Side-chain replacements in a minibinder against an ACT domain-containing protein

The target, an ACT domain-containing protein from a Phycisphaerae bacterium, is represented by this sequence: MAEIRQHIVAEVHDEAGKLSELTDRIKFAGVNIQAMCGWSEKGRGHVMFLTDDNDKAVEAIGPVVDNVRTEEVVCVMVPNRPGALSEVAHKVGDIGIFIKAIYAGPDDETEAMIILSTDNNARAVAEIA

The starting design is an 86-residue minibinder: SDDDYVVLMRLRDKNGREFQIIAKRSDEDDEDFDRALSRVAAKVLSGAVDEEYEDDDEDIEVPEGWVLVAELEIDGVEFFIAKRRS

This is the structural model for those sequences.
């Protein structure tokens, strides 16, 4: 139900078309992007990717980003119904774990994936299970 | 009861600032709730929440050491954001 994975974190100059350039490079390398999240802060773009081959994705985008690395995340499969996210949030929050990033992964009619980075991912996984 | 407010998430941004997202327990069953919650969380973590909100609104209680900094309505769902006093 919950597991530790790695996702990609990249920093870029905030330019028109940059996100599309990153996703195009990853897809051209034959890598599937399973989830992504991006935002801008003070002229910098920040992007997170969950992929099925992070090494290839990092190689593909490395030439066009300011910084790229992989980091640990928790991937949670939940029923795709109202309140599923809040139930995960309650479990993690009740034991005092702080969330540092959260975004949506793939879903279907029965299940949805939540991706979160916390200040204690191993403990978060154990609590969610 | 349906009017109880609960802390849904505890967030820490990249600068170490700590926040709580608070909502009505009864709203958790709303079909838009999870999407709204994820949008609020993204807004808080990106730094887009106004920190100079007045805290004399007595609609909800926040824990000691925390101050209410925002009230938001997203997708028809009301959220309150508290920040740890520095």
């Amino acid at each position: 139900m919950a597991e530790i994975r790695q996702h990609i974190v990249a920093e870029v100059h905030d330019e028109a078309g940059k996100l599309s350039e990153l996703t195009d490079r990853i897809k051209f390398a034959g890598v599937n992007i399973q989830a992504m999240c991006g935002w801008s802060e003070k002229g910098r773009g920040h992007v997170m990717f969950l992929t099925d081959d992070n090494d290839k994705a990092v190689e593909a985008i490395g030439p066009v980003v300011d910084n790229v690395r992989t980091e640990e995340v928790v991937c949670v499969m939940v029923p795709n119904r109202p309140g599923a996210l809040s139930e995960v949030a309650h479990k993690v929050g009740d034991i005092g774990i702080f969330i540092k990033a959260i975004y949506a992964g793939p879903d279907d009619e029965t299940e949805a994936m939540i991706i979160l980075s916390t200040d204690n991912n191993a403990r978060a996984v154990a609590e969610i299970a | 009861s349906d009017d109880d407010y609960v802390v849904l998430m505890r967030l820490r941004d990249k600068n170490g600032r700590e926040f709580q997202i608070i909502a009505k327990r009864s709203d958790e069953d709303d079909e838009d709730f999870d999407r709204a919650l994820s949008r609020v969380a993204a807004k808080v973590l990106s730094g887009a929440v106004d920190e100079e909100y007045e805290d004399d609104d007595e609609d909800i209680e926040v824990p000691e050491g925390w101050v209410l900094v925002a009230e938001l309505e997203i997708d028809g769902v009301e959220f309150f954001i508290a920040k740890r006093r520095s």

The site combines a target helix, bearing L85, S86 and H90, with a strand edge around I99. The binder's first strand pairs with that edge, while its second helix reaches from the start of the target helix to target W39. All structures and all effects on binding described here are computational estimates, not measurements.

Trial 1 combines L8W, L11I and R12I, and the predicted effect on binding is highly unfavorable. Originally, L8 rests on target H90 and L11 on target I99, while R12 pairs with the I99 backbone and forms a salt bridge to target D119. The variant has no reliable bound structure, and no single replacement can be blamed.

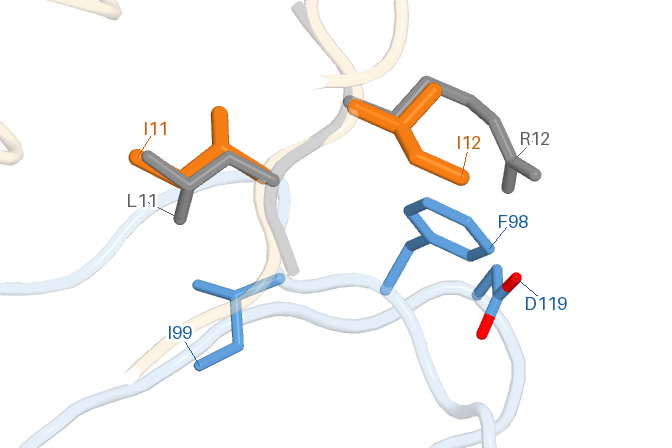
R12I and L11I overlaid on the earlier pose near target F98, I99 and D119, with old side chains gray, new ones orange and target residues blue. In every panel, a dashed line is a polar contact in that particular model; some don't hold up in repeat predictions, and the text doesn't count them.

With D34V in trial 2, the binder is predicted to bind far worse. D34 hydrogen-bonds to the target backbone from G83 to S86, where a carboxylate suits the exposed amides at the start of a helix. Valine cannot accept these bonds, which probably explains why no convincing complex forms.

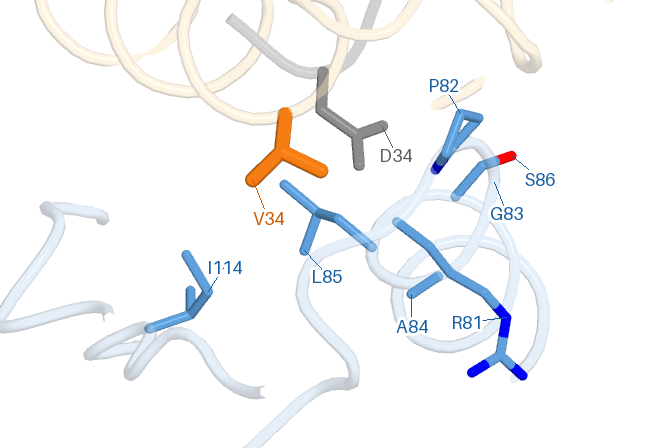
D34V beside target residues R81 to S86.

For trial 3, L11K with D30Y, we expect much weaker binding than the running best's, and the binder's placement becomes uncertain. D30 has no lasting target contact, so the likelier cause is the charge that lysine brings to the hydrophobic contact with target I99.

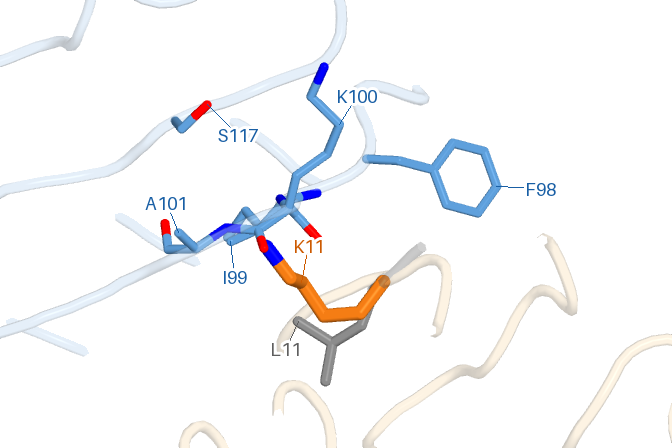
L11K overlaid on the earlier pose near target F98, I99 and K100.

In trial 4, K14E, E31L and L45I together seem to diminish predicted affinity. K14 forms a salt bridge with target E41, whereas glutamate loses it and lies near the like-charged target E11. Binder position 31 still grazes target P82, and position 45 still meets target K100 and A101, leaving the charge reversal as the main suspect.

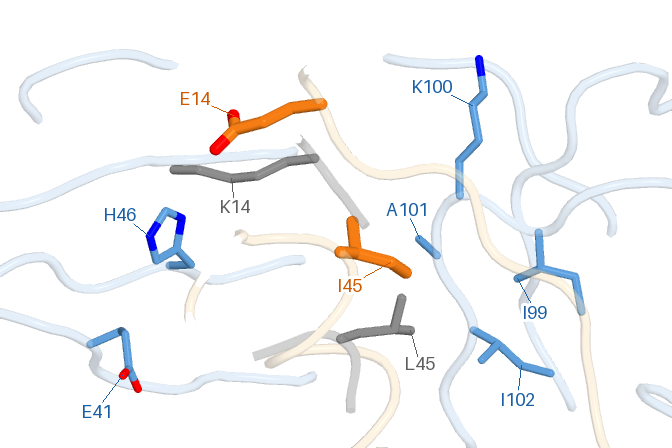
L45I and K14E with target E41, K100 and A101.

Trial 5 makes V6Q, and computed affinity declines relative to the running best. Valine in the first strand sits against target H90, which glutamine hardly reaches, and binder E28 also loses its hydrogen bond to that histidine. New packing of binder R10 on target G93 apparently does not compensate.

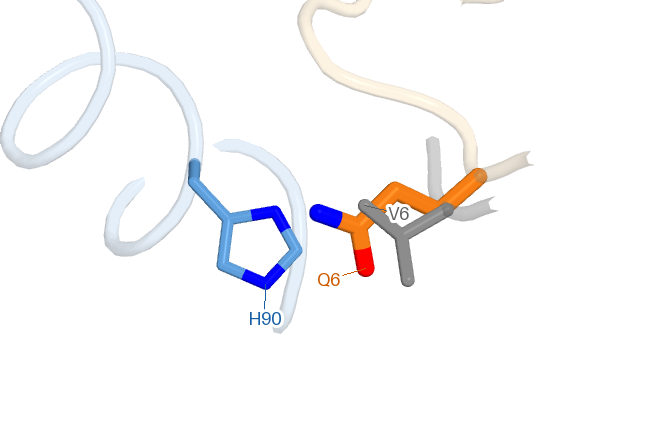
V6Q beside target H90.

Trial 6 pairs R12E with E28V, with a strongly unfavorable predicted effect. The replacements remove both the charge that pairs with target D119 and the carboxylate that bonds to target H90. Either loss could contribute to the lack of a dependable pose.

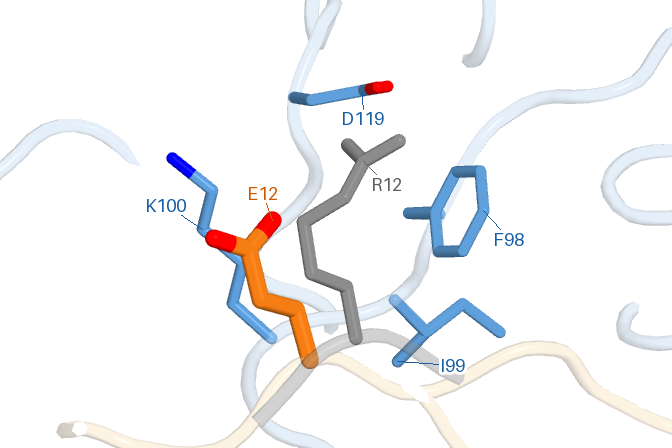
R12E with target F98, I99, K100 and D119.

Carrying L11D, K14L and D30H in trial 7, the binder is modelled as binding far worse, with no settled position. The loop residue D30 has little contact to lose, but aspartate at 11 would put a charge against target I99, and leucine at 14 cannot form the salt bridge to target E41.

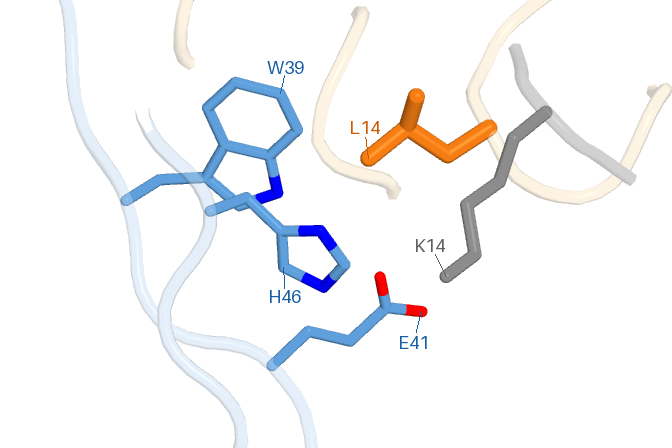
K14L overlaid on the earlier pose near target W39, E41 and H46.

For E78T, in trial 8, we expect stronger binding, and this variant succeeds the starting design as the running best. Neither residue at this fourth-strand position touches the target consistently, so the contacts do not explain the gain.

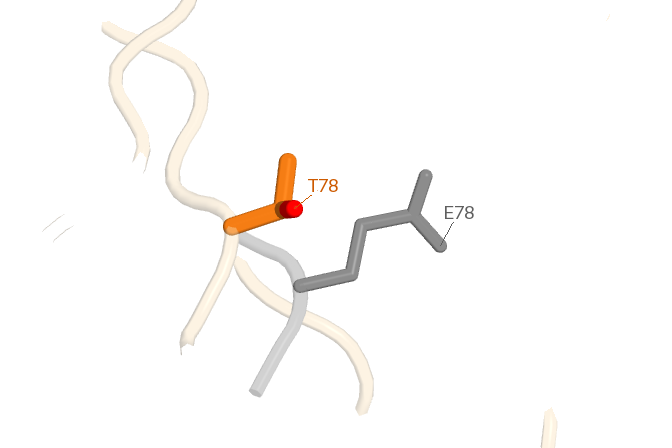
E78T, with no target residue near enough to draw.

In trial 9, M9R and R25Y appear to cut predicted affinity sharply, leaving no well-defined complex. M9 lies against target A89 and I99, whereas R25 only brushes target H90. Placing a charged arginine on the nonpolar patch is the more plausible cause.

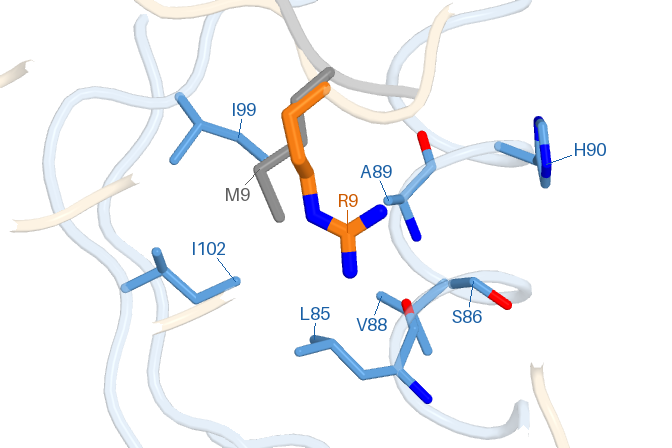
M9R overlaid on the earlier pose near target L85, A89 and I99.

Trial 10 combines R12E, E18R and E52D, and computed affinity improves over the running best. All three are carried forward. E12 keeps the backbone bond to target I99 and touches target K100, but now faces the like charge of target D119. R18, on the binder's second strand, takes over the salt bridge to D119 while retaining contact with target F98. Position 52 has no steady partner before or after. The relocated salt bridge may be why R12E is tolerated here, although trial 6 also differs in lacking E28.

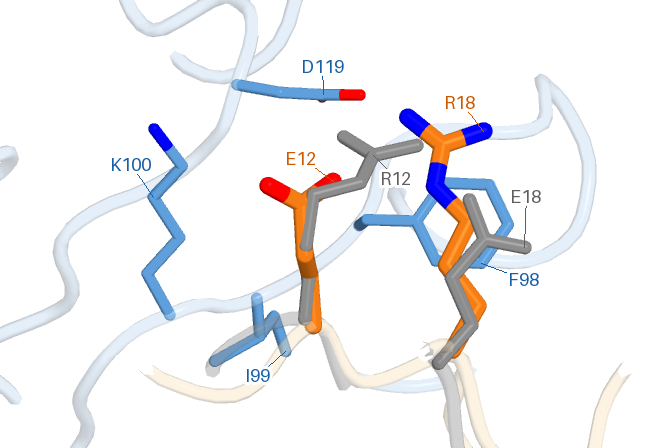
R12E and E18R with target F98, I99, K100 and D119.

Trial 11 introduces E71R, whose predicted effect is essentially neutral, and it is not retained. Neither side chain at this third-strand position engages the target, and a contact regained between binder L37 and target S86 brings no evident benefit.

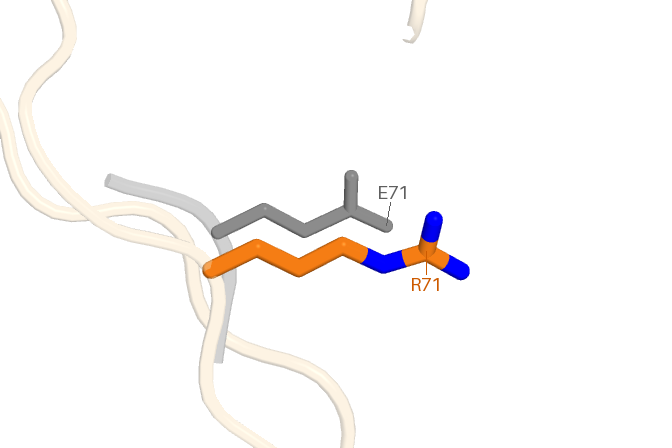
E71R, with no target residue within drawing range.

With S26E and S38L in trial 12, the binder is predicted to bind better, and both join the running best. Serine 38, in the second helix, scarcely reaches target L85, while leucine nestles against target L85, I102 and Y103. Elsewhere, binder V6 regains contact with target H90, and binder R10 loses target G96. Since position 26 makes no regular contact, the added hydrophobic packing is the likely source of the gain, though it is not tested alone.

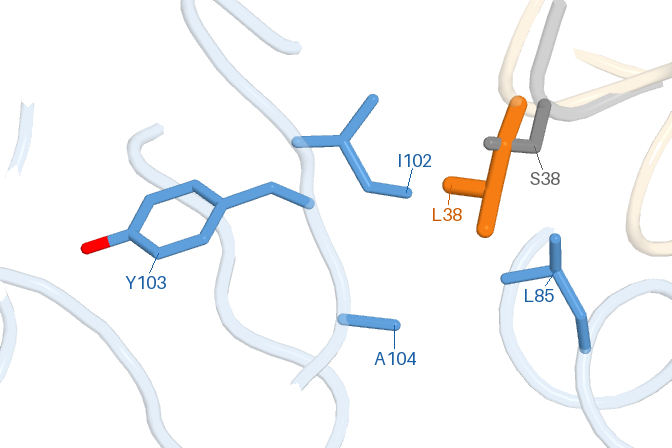
S38L with target L85, I102, Y103 and A104.

For L11Y, in trial 13, binding is expected to be far weaker than the running best's. Tyrosine keeps leucine's contact with target I99 and adds target I102, so lost contacts do not account for the result. Its bulky ring or polar hydroxyl may fit poorly beside the paired strands.

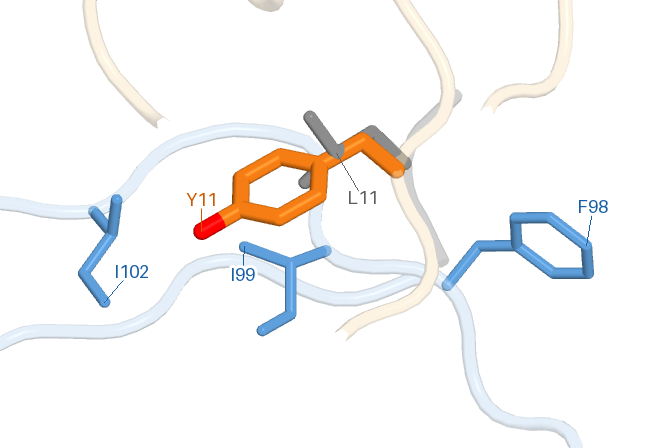
L11Y with target F98, I99 and I102.

In trial 14, L11R, E28R and S46A seem to lower modelled affinity greatly, and no trustworthy pose emerges. Arginine at 11 would bring charge to target I99, arginine at 28 removes the carboxylate bonded to target S86 and H90, and alanine trims the side chain touching target W39. These effects cannot be separated.

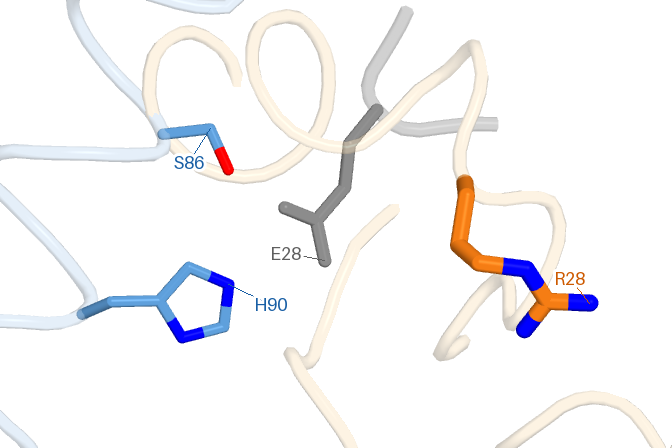
E28R overlaid on the earlier pose near target S86 and H90.

Trial 15 makes D29E and S46T, and computed affinity is on par with the running best, which stays unchanged. Both replacements are conservative: position 29 still only skims target P82, and threonine meets target W39 as serine does.

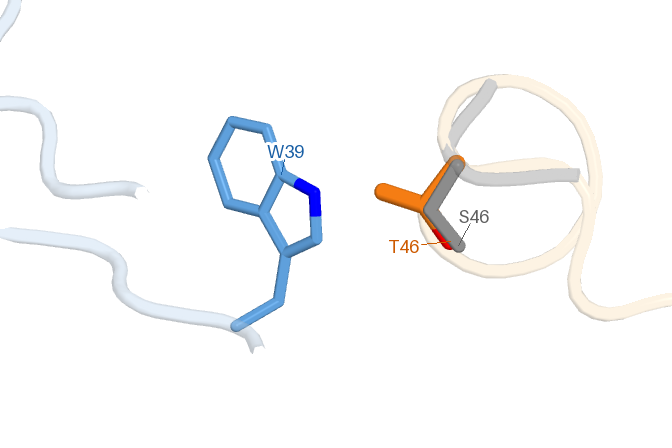
S46T beside target W39.

Trial 16 pairs L11F with S46Y, and the predicted effect is unfavorable. Tyrosine extends the contact at 46 from target W39 to C37 and M48, and hydrogen-bonds to the target's I102 backbone. F11 stays on target I99, and binder M9 gains target L85. These richer contacts do not explain the decline. Given trial 13, an aromatic ring at 11 may be responsible, but the effect of S46Y alone remains unknown.

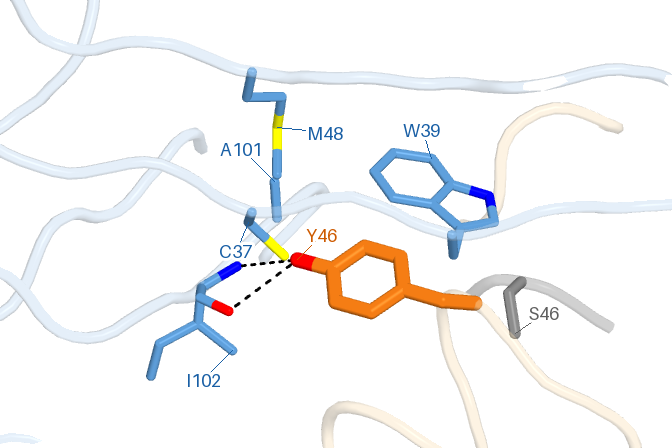
S46Y with target C37, W39, M48 and I102.

With R10M in trial 17, the binder is predicted to bind about as well as before, and the replacement is not kept. Methionine preserves the backbone pairing with target I99 and the contact with target F98. Arginine's hydrogen bond to target G93 disappears, as does that of binder E28 to target S86, apparently at little cost.

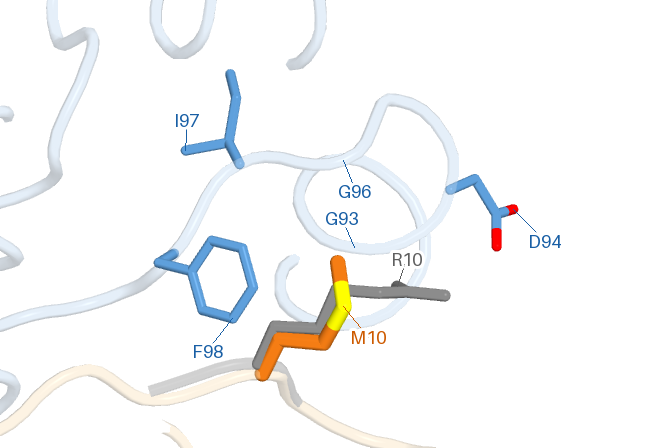
R10M with target G93, G96 and F98.

The best design overall is that of trial 12, which carries R12E, E18R, S26E, S38L, E52D and E78T and is predicted to bind far better than the start. Its sequence is: SDDDYVVLMRLEDKNGRRFQIIAKREDEDDEDFDRALLRVAAKVLSGAVDEDYEDDDEDIEVPEGWVLVAELEIDGVTFFIAKRRS

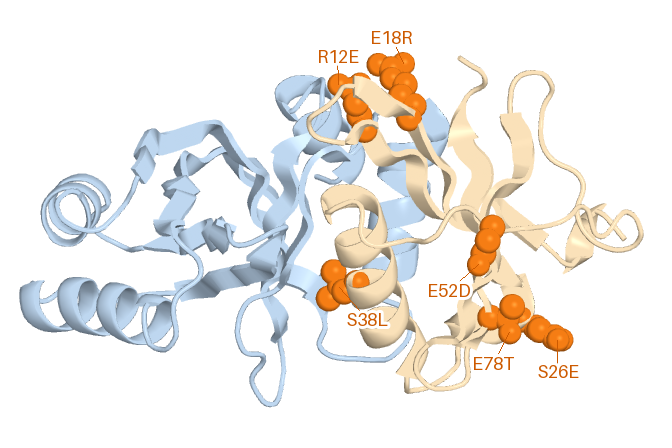
The final complex, with the target pale blue, the binder pale orange and side chains that differ from the start as orange spheres.

For this target, the predictions favor a binder whose first strand pairs with target I99 through the backbone at positions 10 and 12, where the side chains have some freedom. Around this pairing they favor nonpolar, nonaromatic residues: V6 against target H90, M9 and L11 against target I99, and L38 against target L85, I102 and Y103. The preferred polar anchors are D34 at the start of the target helix, E28 at target H90, K14 at target E41, and an arginine within reach of target D119, supplied here by position 18.

The predictions argue against valine at 34, glutamine at 6 and tyrosine at 11. Less directly, since the evidence comes from combined replacements, they also disfavor charge at 9 or 11 and the removal of a salt bridge without a substitute. Additional contacts alone do not ensure stronger predicted binding, so each side chain should match its patch of the target in both shape and polarity.